Researcher: The target is the Holliday junction resolvase RecU from Erysipelothrix, with this sequence: MIQYPTGKKTYNKPSGTGVTSRRGMSLEEDINKTNDHYLTKDMAVVHKKPTPIQIVNVDYPSRNKAKITEAYFRQASTTDYQGVYKGYALDFEAKETKNKTLFPLTALHQHQLDHLAAVSRHGAIAFLIIRFWTIDETYLIFAKDFVPYISEKQVRSLPLSWIRTVGFQLESTYQIPCHYLDIINRVYIKECL

The starting minibinder is: GLDDEARRSLLRIFERALERLREDDASPERIARVISMFASFAAAYGDEELERYFLRKYQEVLQ

Structure prediction before any mutation:
Amino acid sequence: MIQYPTGKKTYNKPSGTGVTSRRGMSLEEDINKTNDHYLTKDMAVVHKKPTPIQIVNVDYPSRNKAKITEAYFRQASTTDYQGVYKGYALDFEAKETKNKTLFPLTALHQHQLDHLAAVSRHGAIAFLIIRFWTIDETYLIFAKDFVPYISEKQVRSLPLSWIRTVGFQLESTYQIPCHYLDIINRVYIKECL
Amino acid sequence: GLDDEARRSLLRIFERALERLREDDASPERIARVISMFASFAAAYGDEELERYFLRKYQEVLQ
């Protein structure tokens, strides 16, 4: 068993004003803790892709030396997560925003959007996890919903009102602070955990 | 590398994934993509033996 710290020690520092609803962790830390939980419970294997040292262009249907069999290489400087759950490939991005009413698409690089669209067409469960920091709300939006919205409407942002309509708010517990598999099971796969 | 419990968890998840792929009559492309993700996980944890095992399985599907 991997021996991880519990993620948080008690720190008795005075706060400036009142109680905040902080978990004490960033979205990335919450996802990493969640992914560790999924592994130890034999549910899924999900990890943050390492930053590649070498950029490999993914130019399909280009027939170059890449025909020697790699799955798609992602672009450099991504914080992508990938994994496997119940025989499904998972591929997602995690983003935080301080904006209170929308997620600006400038926070999502074009190559990240193109990647999520491509893997979704090839059968991966692709999604965004977006945390609105100031209201402490976290949402999952599937690529099958945001890709057509972006391309057909030519928008520059995802309004929170739209995200609340088509997305799914993620629940947080101490052990599973970003429980995205619950949504995937109930909505996408339509199976029990 | 991975400790023994993590290796067993990874292999159990892999077996379940393959079983599901067979039940779904999955395309070779879907199977290869799934196996490649296990190889990537093994590599991220520095488990060279498991990485080679998964890469061999990946190559068998793409043949």
């Amino acid at each position: 068993m991997i021996q991880y710290p519990t993620g948080k020690k008690t720190y008795n520092k005075p706060s400036g004003t009142g109680v905040t609803s902080r978990r004490g962790m960033s979205l990335e830390e919450d996802i990493n803790k969640t992914n560790d939980h999924y592994l130890t419970k034999d549910m899924a294997v999900v990890h943050k892709k390492p930053t590649p040292i070498q950029i490999v262009n993914v130019d399909y249907p280009s027939r170059n030396k890449a025909k020697i069999t790699e799955a798609y290489f992602r672009q450099a400087s991504t914080t992508d997560y990938q994994g496997v759950y119940k025989g499904y490939a998972l591929d997602f991005e995690a983003k935080e925003t301080k904006n209170k009413t929308l997620f600006p698409l400038t926070a999502l690089h074009q190559h990240q959007l193109d990647h999520l669209a491509a893997v979704s067409r090839h059968g991966a469960i692709a999604f965004l996890i977006i945390r609105f920091w100031t209201i402490d709300e976290t949402y999952l939006i599937f690529a099958k919903d945001f890709v057509p919205y972006i391309s057909e409407k030519q928008v520059r942002s995802l309004p929170l009102s739209w995200i609340r309509t088509v997305g799914f708010q993620l629940e947080s517990t101490y052990q599973i602070p970003c429980h995205y598999l619950d949504i995937i099971n109930r909505v996408y796969i339509k199976e029990c955990l | 590398g991975l400790d023994d419990e993590a290796r067993r968890s990874l292999l159990r998840i892999f077996e379940r994934a393959l079983e599901r792929l067979r039940e779904d009559d999955a395309s070779p492309e879907r199977i290869a993509r799934v196996i490649s993700m296990f190889a990537s996980f093994a590599a991220a944890y520095g488990d060279e033996e498991l990485e080679r095992y998964f890469l061999r399985k990946y190559q068998e599907v793409l043949q």

Modeller: All structures and binding effects here are computational predictions, not experimental measurements.

Researcher: Is the binder mutation A to L at position 17 expected to keep, gain or lose binding?

Modeller: It is likely to lose a great deal. A17, in the binder's first helix, only grazes the target's V84 and G87. With leucine, no reliable pose emerges, so crowding by the larger side chain is only an inference.

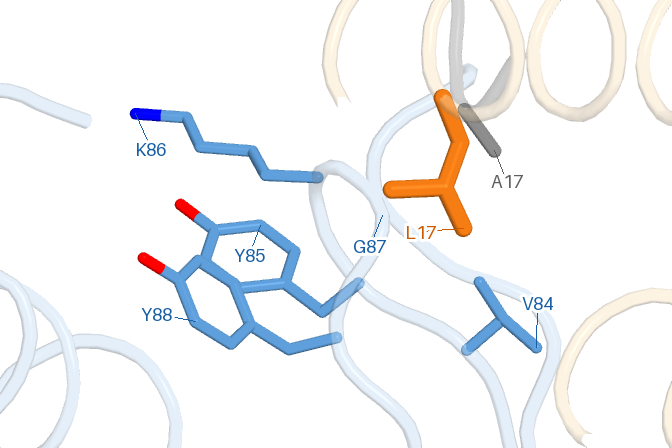
A to L at position 17, overlaid on the parent's pose near target residues V84 to Y88, with the old side chain gray, the new one orange and the target blue. The close-ups each come from a single predicted structure, whose polar contacts are dashed; the text counts only contacts that most of the models share.

Researcher: Would R to A at position 52 hurt the binder's grip?

Modeller: Yes, predicted binding weakens sharply. R52, in the third helix, has no stable target contact. Alanine sits against the target's N64, K65 and A66, but the binder's L21 and R30 both lose hold of target G87. Arginine may support the binding arrangement indirectly.

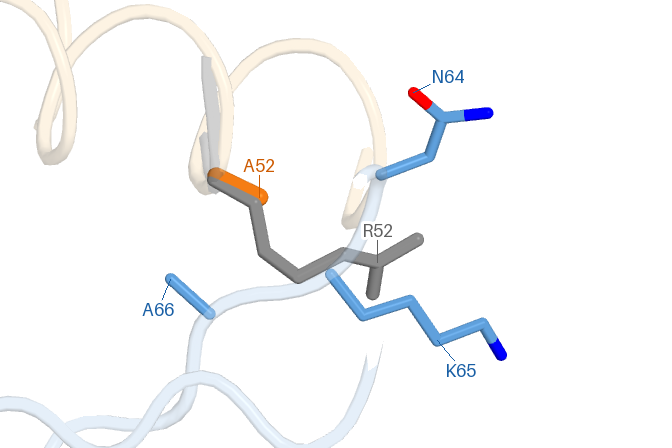
R to A at position 52 near target N64, K65 and A66, with the parent overlaid on the new pose.

Researcher: Is A to S at position 17 an improvement or a regression over the parent?

Modeller: A predicted improvement, making this the new parent. Serine turns alanine's faint contact into a hydrogen bond to the target's G87 backbone, and unlike leucine it probably fits the limited space. The pose shifts: binder R30 loses its bond to G87, while binder S9, F41 and Y45 gain contacts with the target's L39 backbone, V84 and H47, respectively.

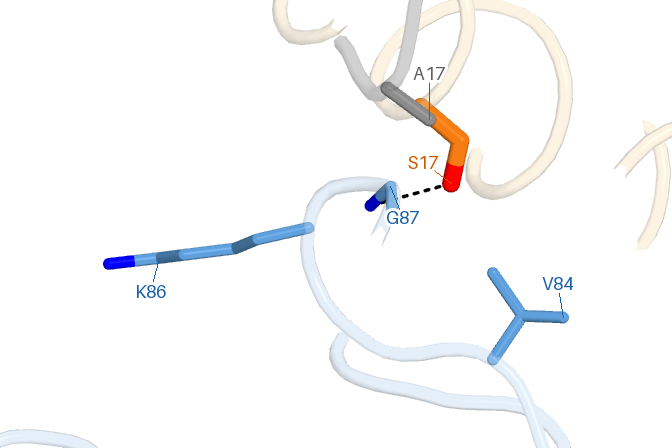
A to S at position 17, beside target V84, K86 and G87.

Researcher: What is expected of D to R at position 24?

Modeller: It is likely to gain binding, and it joins S17 in the parent. D24, in the first helix, only brushes the target's Y88. Arginine lies against that ring and hydrogen-bonds to the target backbone at K86 and G87. Its length and donor groups plausibly reach carbonyl oxygens that aspartate cannot use.

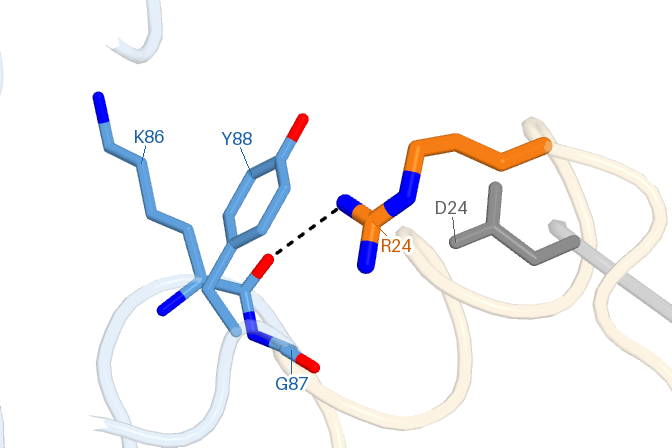
D to R at position 24, beside target K86, G87 and Y88.

Researcher: Would R to M at position 12 loosen the grip?

Modeller: Yes, markedly, in the prediction. R12, in the first helix, rests against the target's D42 and forms a salt bridge with it. Methionine keeps the packing but has no charge, which probably explains the loss. The pose also moves, and binder F41 leaves target Q82 and G83.

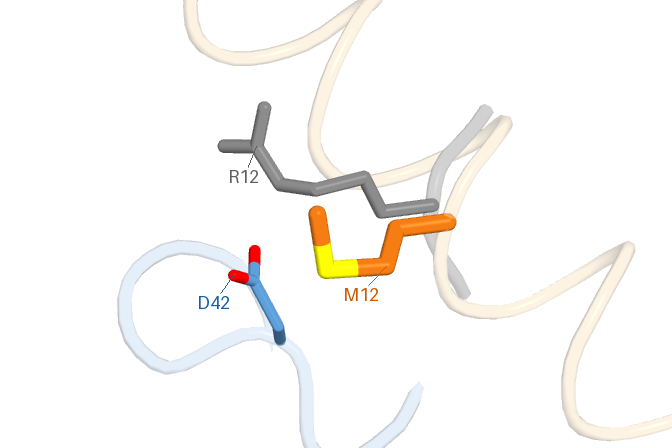
R to M at position 12, beside target D42.

Researcher: Does Q to A at position 59 improve on the parent or fall behind?

Modeller: Neither; it is predicted to perform on par, so Q59 stays. This third-helix residue trades the target's Y60 for V58, A66 and I68. Binder S40 gains backbone hydrogen bonds to the target, while binder R16 loses one. The changes may simply offset each other.

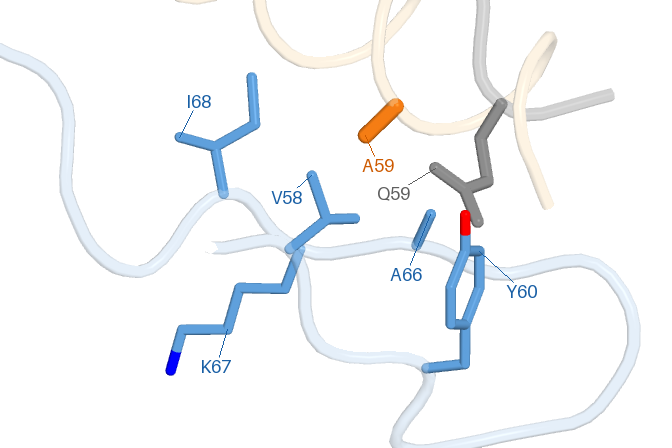
Q to A at position 59, near target V58, Y60, A66, K67 and I68.

Researcher: Should Y to D at position 45 keep, gain or lose binding?

Modeller: It is likely to lose binding. The binder's Y45, in the second helix, leans on the target's H47. Aspartate makes no lasting contact, and the pose shifts. A short, charged side chain seems a poor substitute for the ring's reach and surface.

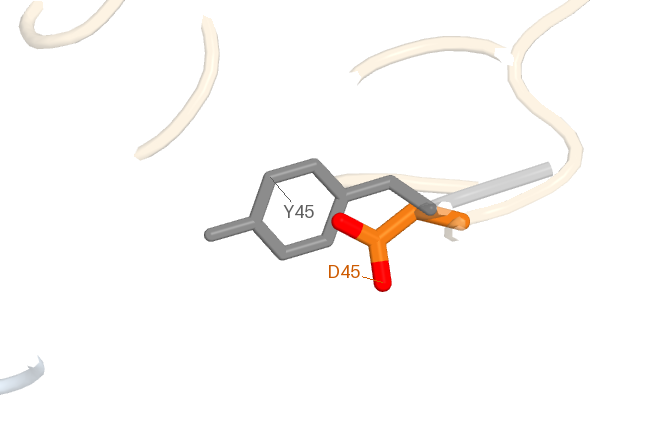
Y to D at position 45, with the parent overlaid on the new pose and no target residue near enough to draw.

Researcher: Would F to Y at position 38 hurt the grip?

Modeller: Yes, it is predicted to do much worse, with no trustworthy pose. F38, in the second helix, nestles against the target's V45 and V84. Valine side chains offer no partner for an added hydroxyl, so a polar group may be unwelcome here.

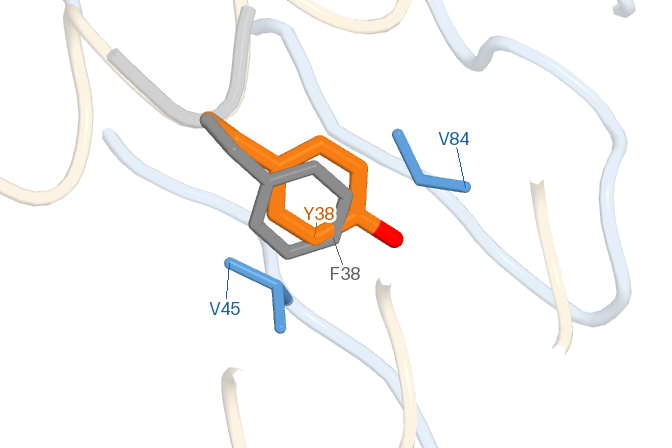
F to Y at position 38, beside target V45 and V84.

Researcher: Is L to F at position 55 a step forward or back?

Modeller: A large step back in predicted binding. The binder's L55, in the third helix, touches the target's I55 and I68, whereas phenylalanine finds no consistent contact. Both are hydrophobic, so the rigid ring's shape is the likelier problem.

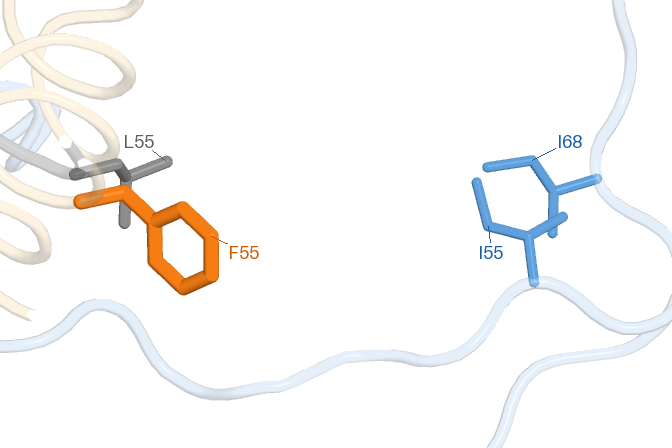
L to F at position 55, near target I55 and I68.

Researcher: Which way is binding expected to go with R to L at position 24?

Modeller: Steeply down. Leucine still meets the target's Y88 but cannot make arginine's hydrogen bonds to the K86 and G87 backbone. Aspartate lacked them too, which suggests that those bonds matter more than covering the ring.

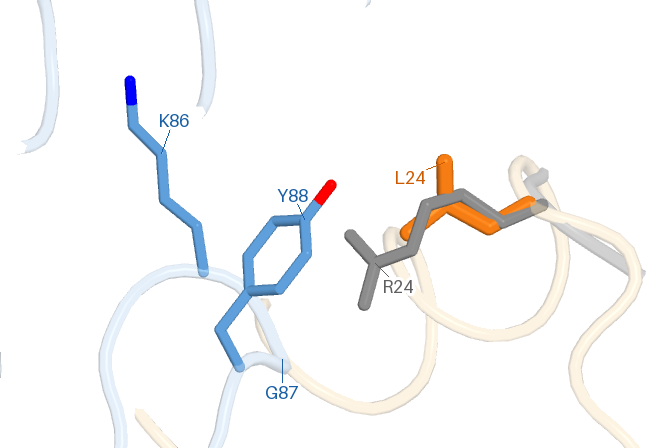
R to L at position 24, beside target K86, G87 and Y88.

Researcher: Would E to Y at position 60 weaken the hold?

Modeller: Yes, the model expects weaker binding. The binder's E60, near the end of the third helix, just skims the target's Y60, and the new tyrosine has no regular partner. So small a change in contacts does not explain the result.

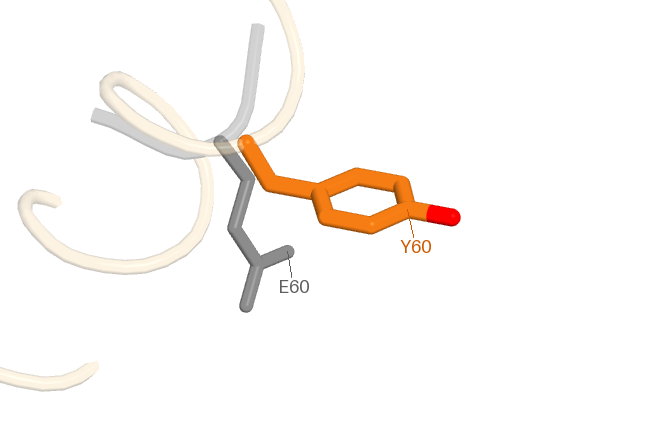
E to Y at position 60, with no target residue near enough to draw.

Researcher: Is R to Y at position 12 better or worse than the parent?

Modeller: Worse, by prediction. Like methionine, tyrosine stays against the target's D42 without arginine's salt bridge. Binder R16 also loses its hydrogen bond to that residue's backbone. Both neutral replacements point to a need for positive charge.

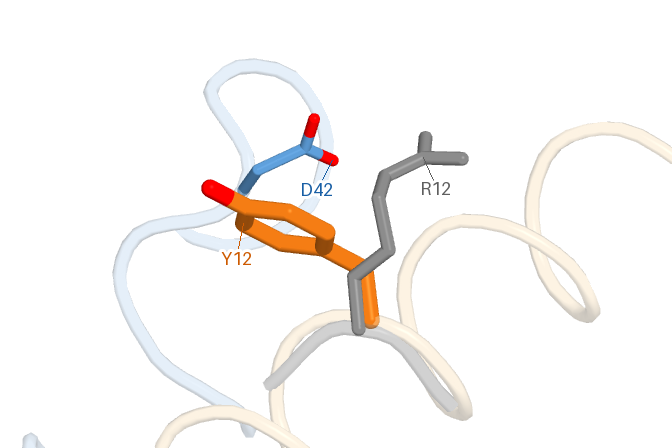
R to Y at position 12, beside target D42.

Researcher: Is F to L at position 38 expected to keep, gain or lose binding?

Modeller: It is likely to lose heavily, although leucine still contacts the target's V45 and V84. Elsewhere, binder R24 loses its bond to the target's K86 backbone, and binder M37 leaves target G83. Perhaps phenylalanine's flat ring seats the helix in a way that hydrophobicity alone cannot.

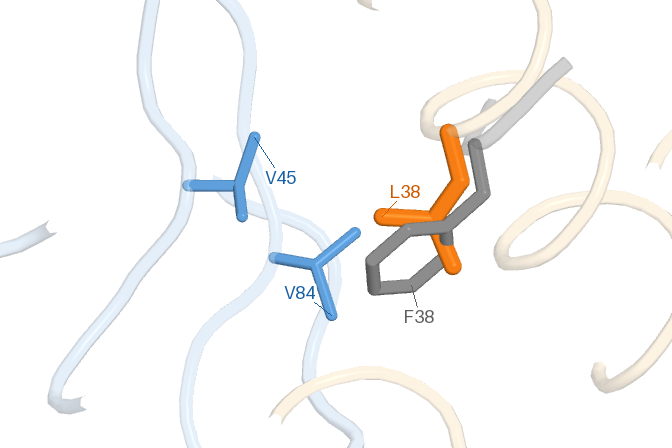
F to L at position 38, beside target V45 and V84.

Researcher: Would L to A at position 10 hurt the grip?

Modeller: No, it is predicted to improve it, and the mutation carries forward. L10, in the first helix, presses on the target's V45; alanine only grazes V45 and L39. The smaller side chain may let the binder settle differently. In the shifted pose, binder I13 reaches target V45, binder R16 forms a salt bridge with target D42, and binder S40 hydrogen-bonds to target H47, though binder F41 leaves target Q82, G83 and V84.

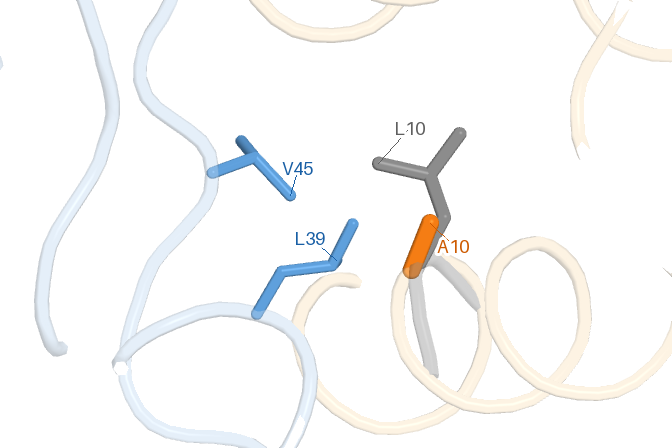
L to A at position 10, near target L39 and V45.

Researcher: Is S to N at position 40 an improvement or a regression?

Modeller: Neither; predicted binding is about level, so S40 stays. In the second helix, serine hydrogen-bonds to the target's H47 and Q82, while asparagine keeps only the bond to Q82. The H47 bond therefore seems dispensable, at least with this polar replacement.

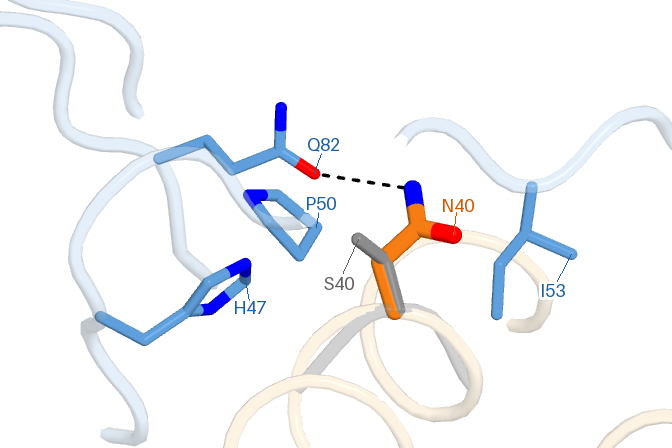
S to N at position 40 near target H47, P50, I53 and Q82, with the parent overlaid on the new pose.

Researcher: What is the expectation for F to W at position 38?

Modeller: A large loss of binding, with no dependable pose. Tryptophan may be too bulky for the space phenylalanine fills against the target's V45 and V84. Together with tyrosine and leucine, it suggests a site selective for both size and shape.

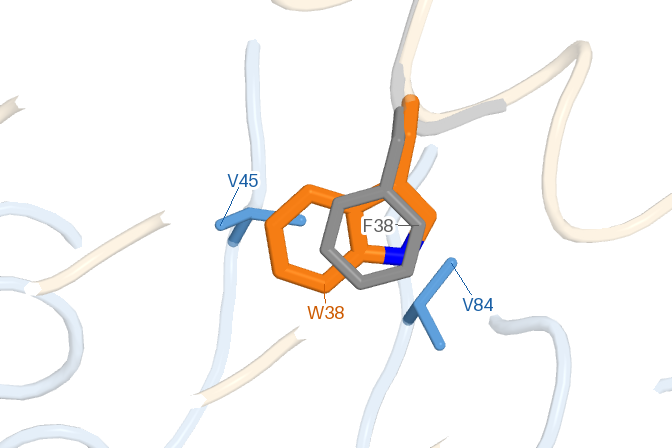
F to W at position 38, overlaid on the parent's pose beside target V45 and V84.

Researcher: Which design is best overall?

Modeller: The one combining L to A at position 10, A to S at position 17 and D to R at position 24. It is predicted to bind far better than the starting design, with a confidently modelled interface. Its sequence is: GLDDEARRSALRIFERSLERLRERDASPERIARVISMFASFAAAYGDEELERYFLRKYQEVLQ

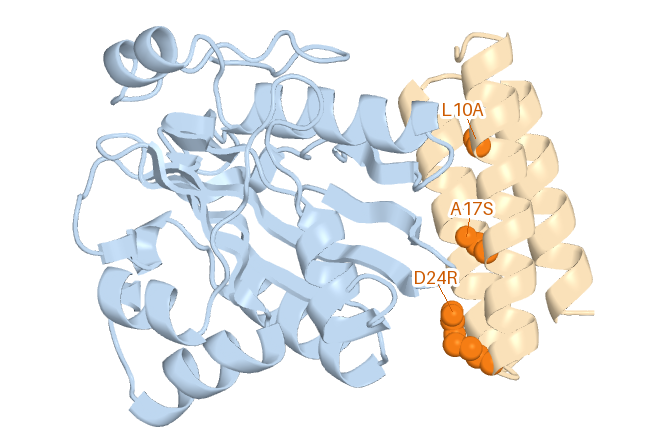
The whole final complex, with the target pale blue, the binder pale orange and the side chains that differ from the start as orange spheres.

Researcher: What does this target want from a binder?

Modeller: The predictions favor a hydrophobic centre with well-placed polar contacts on either side. At the centre, the binder's F38 covers target V45 and V84, flanked by binder I13, V34, M37 and F41, whose roles are inferred from contacts alone.

On one side, the target's D42 favors positive charge at binder position 12, with R16 alongside. On the other, the target's K86 and G87 backbone favors hydrogen-bond donors: a small serine at binder position 17 and a long arginine at 24. Binder position 10 does better with alanine than leucine, and 40 accepts serine or asparagine.

The predictions argue against bulk at 17, neutral replacements at 12, leucine at 24 and replacing F38. They also favor keeping the binder's Y45, R52, L55 and E60, even where direct contact with the target is slight or absent.